The target is a TlpA family protein disulfide reductase from Alicyclobacillus.

Target sequence: MRQGRWLAAALAAVLLTAGCGVSQGGASNSAGEANRSADAGTNAATASAPSAIAVPGHPAPAFTLTNLQTGQSVSLSQLLGSKPIILNVWASWCQPCNAETPDLVHAAQQYGQQVQFVGVNLTSLDSADKAKAFVAKYHVPYTVLSDAKGTFYDTYGITAVPTTYVISPKGIVVAVHTGQIVSQQAVTAIVKEAMSAT

Starting minibinder: DEIDKEVRRYIRRFERILDYLTNNKPSKSKYKEILKIVELHYEKFLKELGKEASKEDVIYVKTLVITITIIIKIKLA

Structure prediction before any mutation:
């Protein structure tokens, strides 16, 4: 029953956080696996949503989002083409997102002919006004999309920001980089990873 | 029915985060960002669904959020 799995999952998680090693970990039963049965808790979500998570080697989940500045609808299929995509997921309140953005902007100015940079603001957890202020603050030169309904958050399985996806020209996820990209050298390495994608 | 659908969206979000924390050891910076996401989602859940959701679902969501919060605060300590 779903309720039984939920209660057991919560109890197992608490025991695991006590994490003293001698605790009765995994043996409690399968309840600690909130998504252990891939289809158990989200069958309706699988039917109503595209691919559940963006995973390297698999197609990037489809999306249709609003361009933050123009209000126009933009889909992943419209972005795909001759260039790989670097998709940077962020929020204005996120300090590591702020910290990495100058390096991303510099790379976009330098490599924009070879790689398409796209930002996704988690607008359902932010605001359009704060997102626009962020774009203005850093002079972001590339398209920024707005996830006002949280559907991108759900379909991409976002757990933290920033998260950066490398997507091949044909729409395959090449890599997922979680957390701050800590230097311009690190951004350049991701750009070269993208340029090697087919 | 629409209420139940939206409640399940929030439950899936929290369960996904809990599963991530169970299977990974992120940096301290990443724990702080996850905690902020959890807090923002819980605030929206209470505001939008708190009085419409069943008592059982509200208790379960609160349990998930408390569990996630304890895990993160232990790691940040």
């Amino acid at each position: 029953m779903r309720q039984g799995r939920w209660l057991a999952a919560a109890l197992a998680a608490v025991l695991l956080t006590a994490g003293c090693g001698v605790s009765q970990g995994g043996a409690s039963n399968s309840a600690g696996e909130a998504n252990r049965s891939a289809d158990a808790g989200t069958n309706a979500a699988t039917a109503s949503a595209p691919s559940a998570i963006a995973v390297p080697g698999h197609p990037a989940p489809a999306f249709t989002l609003t361009n933050l500045q123009t209000g126009q609808s933009v889909s992943l299929s419209q972005l795909l083409g001759s260039k790989p995509i670097i998709l940077n997921v962020w929020a204005s309140w996120c300090q590591p997102c702020n910290a990495e953005t100058p390096d991303l902007v510099h790379a976009a100015q330098q490599y924009g002919q070879q790689v398409q940079f796209v930002g996704v603001n988690l607008t359902s957890l932010d605001s359009a006004d704060k997102a626009k202020a962020f774009v203005a603050k850093y002079h972001v030169p590339y398209t920024v999309l707005s996830d006002a309904k949280g559907t991108f958050y759900d379909t991409y399985g976002i757990t933290a920001v920033p998260t950066t996806y490398v997507i091949s020209p044909k729409g395959i996820v090449v890599a997922v980089h979680t957390g701050q990209i800590v230097s311009q050298q690190a951004v350049t390495a991701i750009v070269k990873e993208a340029m090697s994608a087919t | 029915d629409e209420i139940d659908k939206e409640v399940r969206r929030y439950i899936r979000r929290f369960e996904r985060i809990l599963d991530y924390l169970t299977n990974n050891k992120p940096s301290k910076s990443k724990y702080k960002e996850i905690l902020k996401i959890v807090e923002l989602h819980y605030e929206k859940f209470l505001k939008e669904l708190g009085k419409e959701a069943s008592k059982e679902d509200v208790i379960y969501v609160k349990t998930l959020v408390i569990t996630i919060t304890i895990i993160i605060k232990i790691k940040l300590a």

Nothing here has been assayed, and every structure and effect on binding is a model's prediction.

## Variant 1: His41Gln

His41, on the binder's second helix, rests against target Leu125 and Tyr153. Due to His41Gln, the predicted interaction is severely undermined. The model finds no reliable binding pose, which suggests that this particular parent sequence depends on the ring's packing.

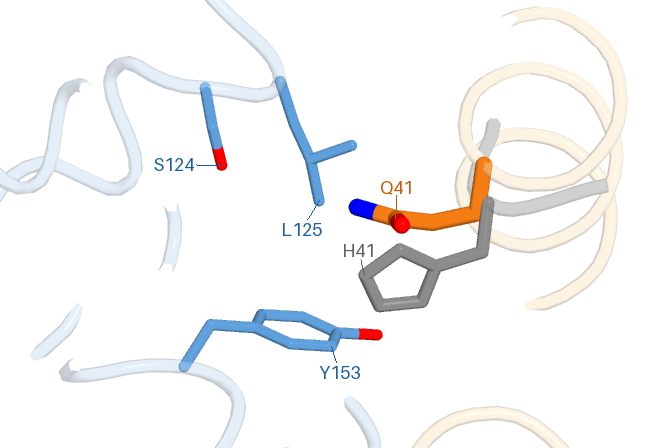
His41Gln near target Ser124, Leu125 and Tyr153, with the old side chain gray, the new one orange and target residues blue. Dashes in these pictures mark polar contacts in a single prediction; the discussion ignores those that don't recur across predictions.

## Variant 2: Ile34Glu

Binder Ile34, also on helix 2, contacts target Ala160. Following Ile34Glu, this binder is expected to bind far less tightly than the parent sequence. It cannot be placed with confidence, perhaps because burying a carboxylate beside alanine is costly.

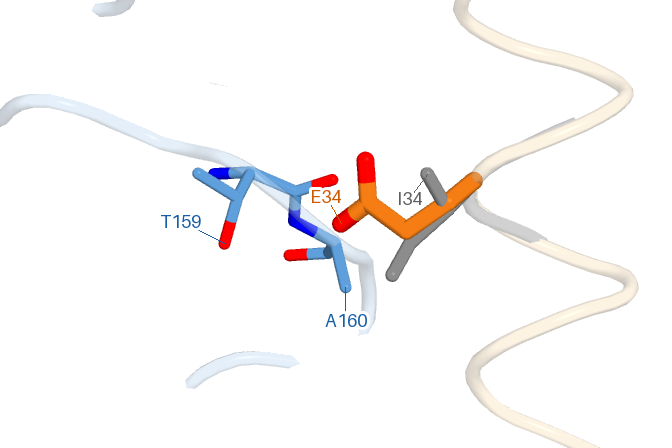
Ile34Glu overlaid on the parent pose, beside target Thr159 and Ala160.

## Variant 3: Arg12Tyr + Tyr20Phe

On binder helix 1, Arg12 has no consistent partner, while Tyr20 leans on target Thr159. The computed verdict on the pair is sharply reduced binding. No dependable pose emerges, and the loss of a charge cannot be separated from the loss of a hydroxyl.

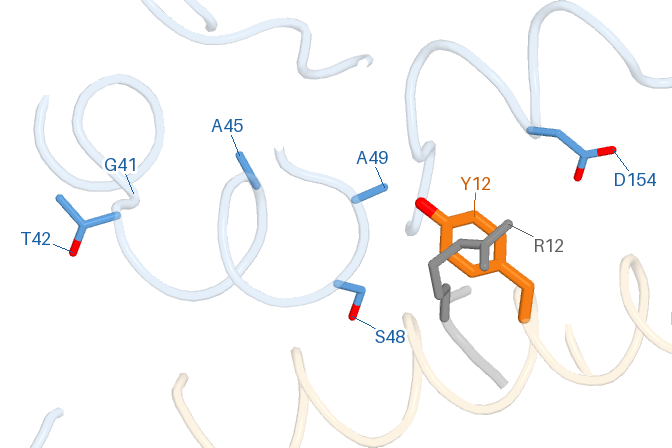
Arg12Tyr with target Thr42, Ala45, Ser48 and Asp154.

## Variant 4: Thr67Ser

Thr67, on binder helix 3, only grazes target Ala10 and Val14. Taken alone, Thr67Ser is predicted to bind much less tightly than the parent sequence. The pose becomes uncertain, and such faint contacts do not explain why one methyl group matters so much.

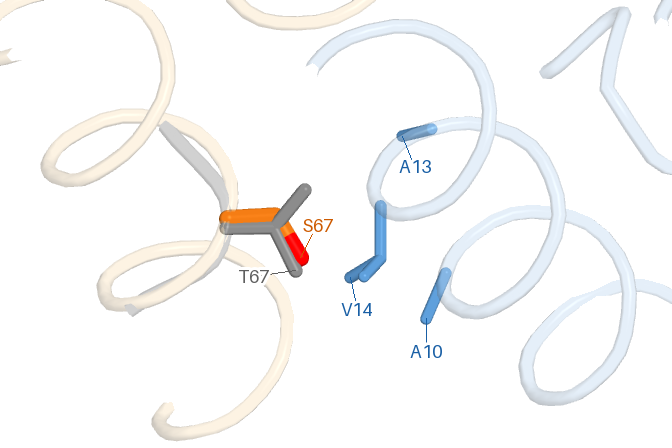
Thr67Ser overlaid on the parent pose, near target Ala10, Ala13 and Val14.

## Variant 5: Arg16Thr

Binder Arg16, on helix 1, hydrogen-bonds to the backbone of target Asp154 and lies against Gly157 and Thr159. Due to Arg16Thr, the modelled interaction is greatly weakened. No convincing complex forms, and threonine is probably too short to span those residues.

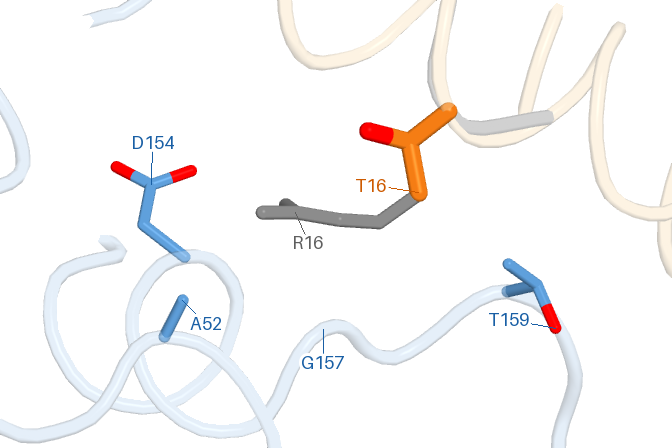
Arg16Thr overlaid on the parent pose, with target Asp154, Gly157 and Thr159.

## Variant 6: Asp57Phe + Ile74Tyr

Neither Asp57 nor Ile74, both on binder helix 3, keeps steady contact with the target. Following both mutations, the binder is predicted to bind about as tightly as the parent sequence. The pose moves, but neither ring finds a lasting partner, which likely explains the lack of benefit. Neither mutation is kept.

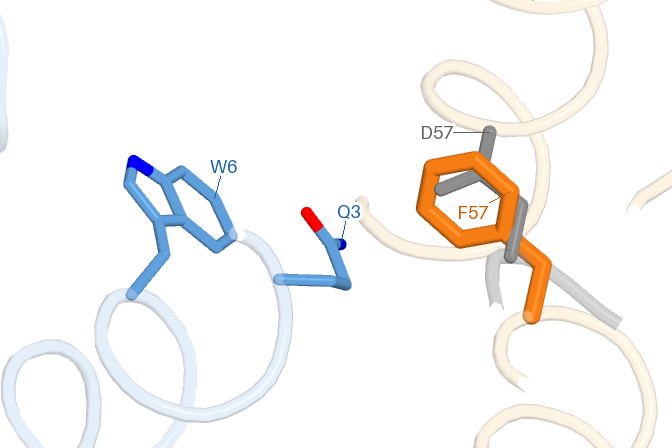
Asp57Phe with target Gln3 and Trp6.

## Variant 7: His41Gln + Ile74Ala

This variant replaces binder His41, which meets target Leu125 and Tyr153, and trims binder Ile74, which has no regular contact. The predicted verdict is much weaker binding. There is no trustworthy pose, as with His41Gln alone, so the alanine need not be responsible.

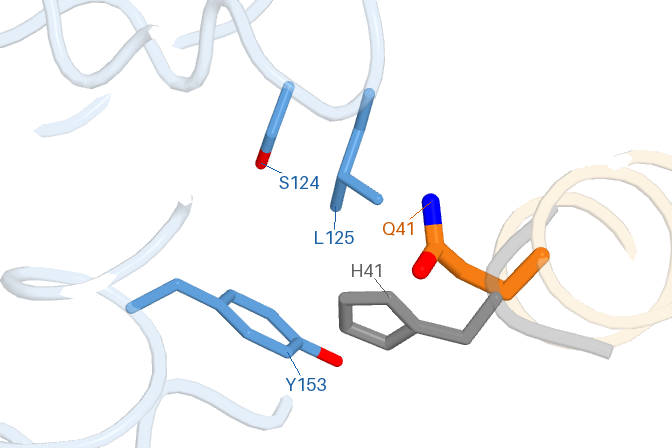
His41Gln with target Ser124, Leu125 and Tyr153.

## Variant 8: Arg13Lys + Glu33Leu

Arg13, on binder helix 1, lies against target Tyr153 and forms a salt bridge with Asp154. Binder Glu33, on helix 2, touches target Pro96. Taken together, these mutations are expected to leave binding far weaker than in the parent sequence.

Lysine retains both of the arginine's interactions, and leucine touches target Cys94 as well as Pro96. However, the pose shifts and binder Lys30 leaves target Ala160. These modest changes do not readily account for so large a drop.

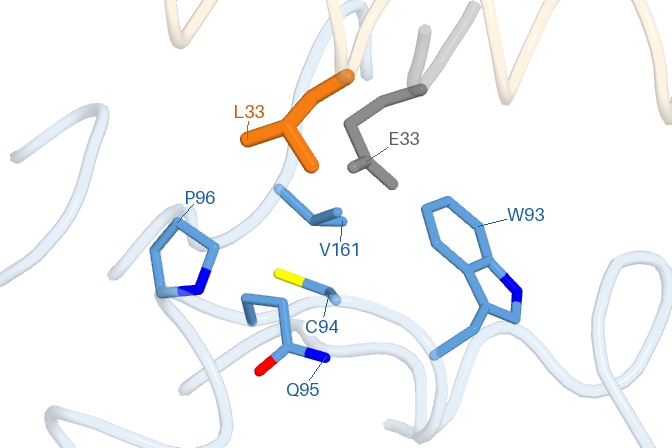
Glu33Leu among target Trp93, Cys94, Pro96 and Val161.

## Variant 9: Ile37Lys

Binder Ile37, on helix 2, nestles among target Trp93, Leu125, Tyr153 and Ala160. Due to Ile37Lys, the computed interaction is badly undermined. The model cannot settle on a pose, plausibly because a charged amine is being pushed into a hydrophobic patch.

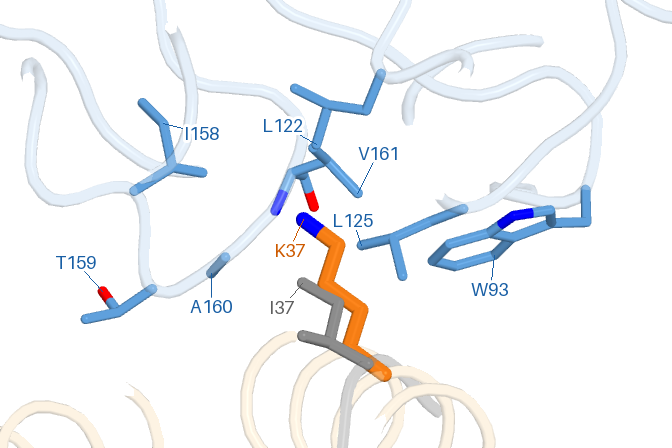
Ile37Lys overlaid on the parent pose, among target Trp93, Leu125, Ala160 and Val161.

## Variant 10: Arg13Gln

Binder Arg13 engages target Tyr153 and Asp154. Following Arg13Gln, the binder is predicted to hold the target much less tightly. No reliable pose results. Neutral glutamine cannot form the salt bridge, though the earlier lysine variant leaves open whether charge alone is enough.

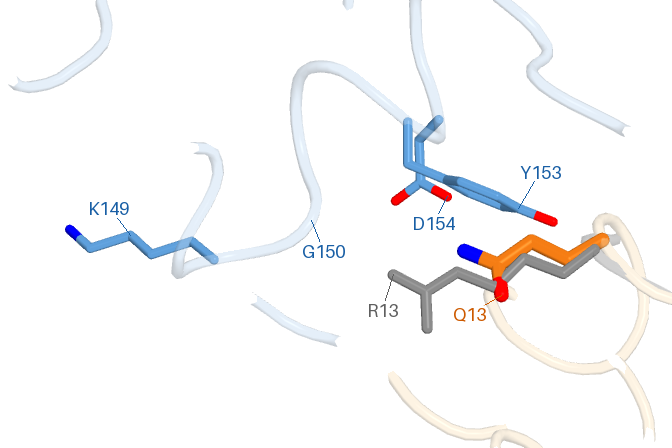
Arg13Gln overlaid on the parent pose, near target Tyr153 and Asp154.

## Variant 11: Ile11Met + Arg12Leu

Ile11 and Arg12 sit on binder helix 1 without persistent target contacts. The modelled verdict on changing both is greatly reduced binding. The placement is uncertain and the contacts offer no explanation, although altered helix packing or overall charge could contribute.

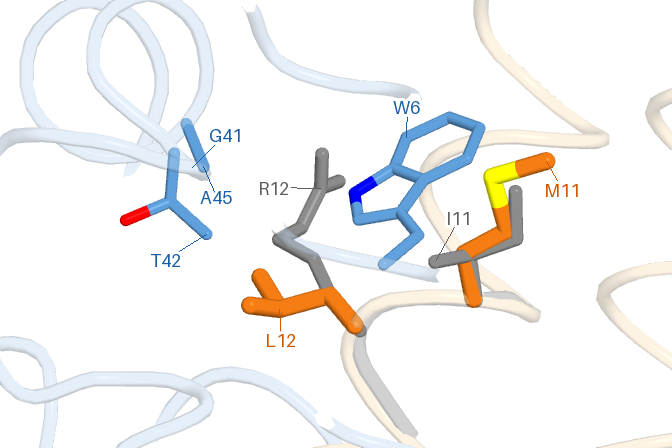
Ile11Met + Arg12Leu overlaid on the parent pose, with target Trp6, Gly41, Thr42 and Ala45.

## Variant 12: Arg9Tyr + Arg12Thr

Binder Arg9, on helix 1, hydrogen-bonds to the backbone of target Lys149 and pairs with Asp154, while binder Arg12 has no fixed partner. Taken as a whole, this variant is predicted to bind far less tightly than the parent sequence. It has no well-defined pose. Losing the Arg9 interactions is a likely cause, but the two mutations are not separated here.

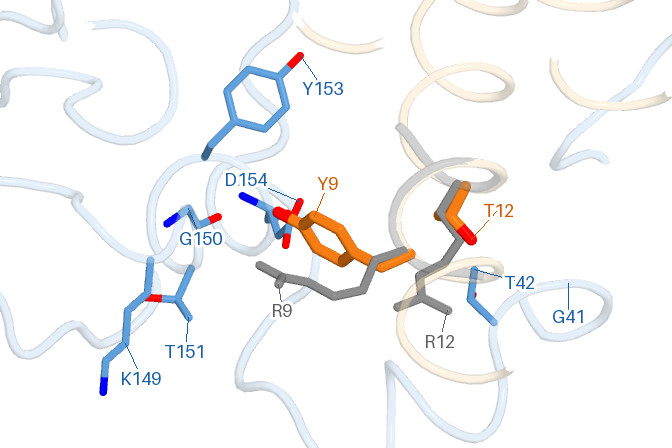
Arg9Tyr + Arg12Thr overlaid on the parent pose, with target Lys149, Tyr153 and Asp154.

## Variant 13: Arg9His

Here only binder Arg9 changes, the partner of target Lys149 and Asp154. Due to Arg9His, the predicted interaction is strongly undermined. The binder cannot be positioned reliably. Histidine, like tyrosine, lacks arginine's flexible reach and dependable positive charge, so the site probably needs those features.

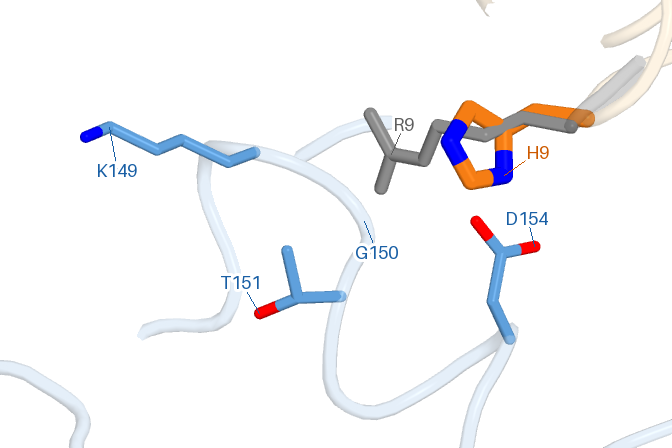
Arg9His near target Lys149, Gly150, Thr151 and Asp154.

## Variant 14: Glu33Gln

Binder Glu33 rests on target Pro96. Following Glu33Gln, the binder is expected to bind more tightly, and this variant becomes the parent sequence.

Glutamine sits against target Val161 and hydrogen-bonds to its backbone. An amide can donate hydrogen bonds and is cheaper to bury than a carboxylate, which may explain the gain. The pose shifts at some cost: binder Arg16 and Lys30 lose their hydrogen bonds to target Asp154 and Thr178, respectively, and binder Ile37 leaves target Ala160.

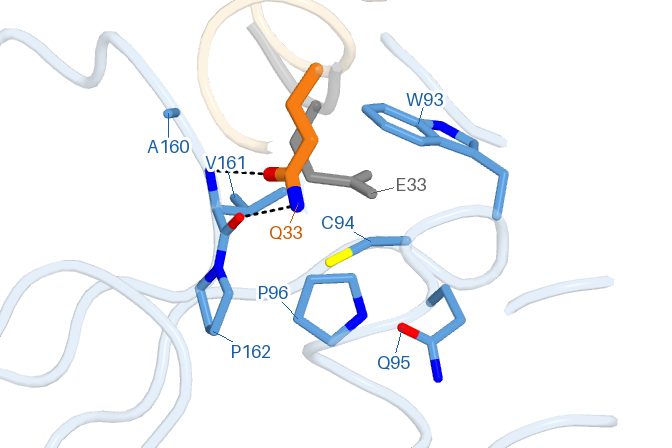
Glu33Gln among target Trp93, Cys94, Pro96 and Val161.

## Variant 15: Ile34Thr + His41Gln

In the new parent sequence, binder Ile34 just brushes target Thr159, and binder His41 contacts target Leu125 and Tyr153. The computed verdict on the pair is improved binding, and both mutations join the parent sequence.

Thr34 hydrogen-bonds to the backbone of target Thr159, while Gln41 keeps the Leu125 contact. As the pose adjusts, binder Arg16 regains its bond to target Asp154, binder Arg9 adds packing there, and binder Ile17 reaches target Thr159. Binder Gln33 gives up its hydrogen bond to target Val161, and binder Lys30 leaves target Ala160.

His41Gln is strongly unfavorable in the starting sequence, so context evidently matters. The threonine's hydrogen bond or the earlier Glu33Gln may make the ring dispensable, but neither new mutation can be credited alone.

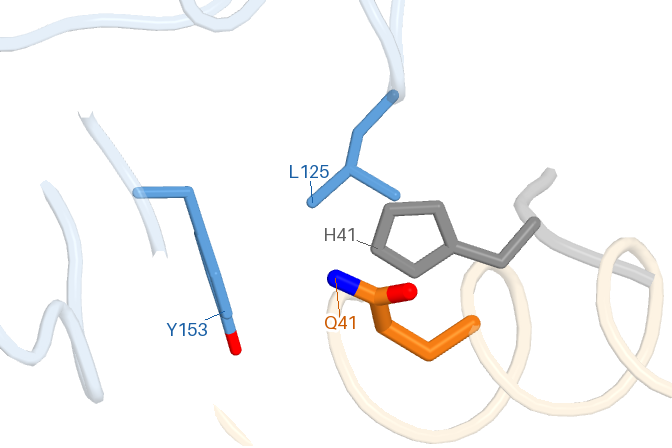
His41Gln beside target Leu125 and Tyr153.

## Variant 16: Arg13His

Binder Arg13 lies on target Tyr153 and pairs with Asp154 in this parent sequence too. Taken alone, Arg13His is predicted to bind far less tightly. Histidine keeps the tyrosine contact but loses the salt bridge, and the shifted pose separates binder Lys44 from target Ser124. As with glutamine, the missing ion pair is a plausible cause.

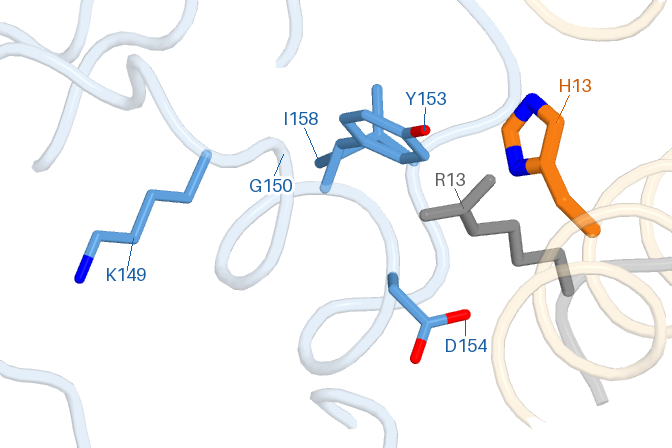
Arg13His near target Tyr153, Asp154 and Ile158.

## Variant 17: Lys30Val

Binder Lys30, on helix 2, now rests against target Thr178 and hydrogen-bonds to its side chain and backbone. Due to Lys30Val, the modelled interaction is reinforced, and the mutation is kept.

Valine touches Thr178 without those hydrogen bonds. The pose shifts, bringing binder Ile37 onto target Val161 and binder Tyr60 onto target Leu7. The added nonpolar packing may outweigh bonds made by a flexible lysine.

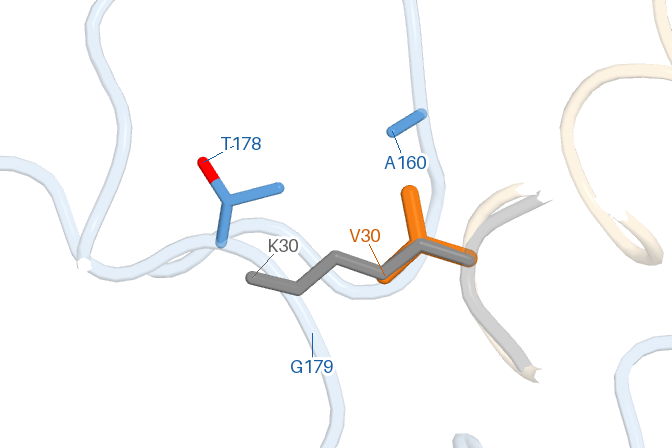
Lys30Val near target Ala160, Thr178 and Gly179, with the previous binder overlaid on the new pose.

## What the target wants

The best design carries Lys30Val + Glu33Gln + Ile34Thr + His41Gln. It has a confidently modelled interface and is predicted to bind far better than the start.

Final sequence: DEIDKEVRRYIRRFERILDYLTNNKPSKSVYKQTLKIVELQYEKFLKELGKEASKEDVIYVKTLVITITIIIKIKLA

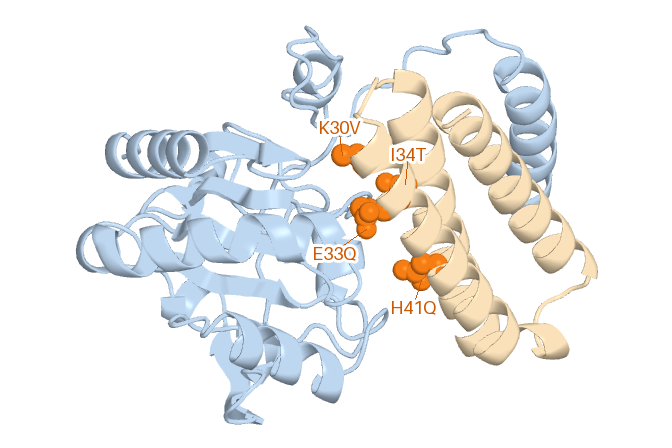
The final complex, with the target pale blue, the binder pale orange and the mutated side chains as orange spheres.

On binder helix 1, the predictions favor arginines around target Asp154: Arg9 and Arg13 for salt bridges, and Arg16 for a backbone hydrogen bond. Binder Ile17 and Tyr20 add packing against target Thr159.

On helix 2, they favor hydrophobic Ile37 and Leu40 against target Trp93 and Leu125, with uncharged residues nearby. Binder Val30 meets target Thr178, binder Gln33 fits against target Cys94, Pro96 and Val161, and binder Thr34 bonds to the backbone of target Thr159. Binder Gln41 covers target Leu125 and Tyr153, but is supported only alongside Gln33 and Thr34.

The predictions argue against replacing the three arginines, introducing glutamate at binder position 34 or putting lysine at 37. On helix 3, the added aromatics bring no predicted gain, while Thr67 is worth keeping despite its faint contacts.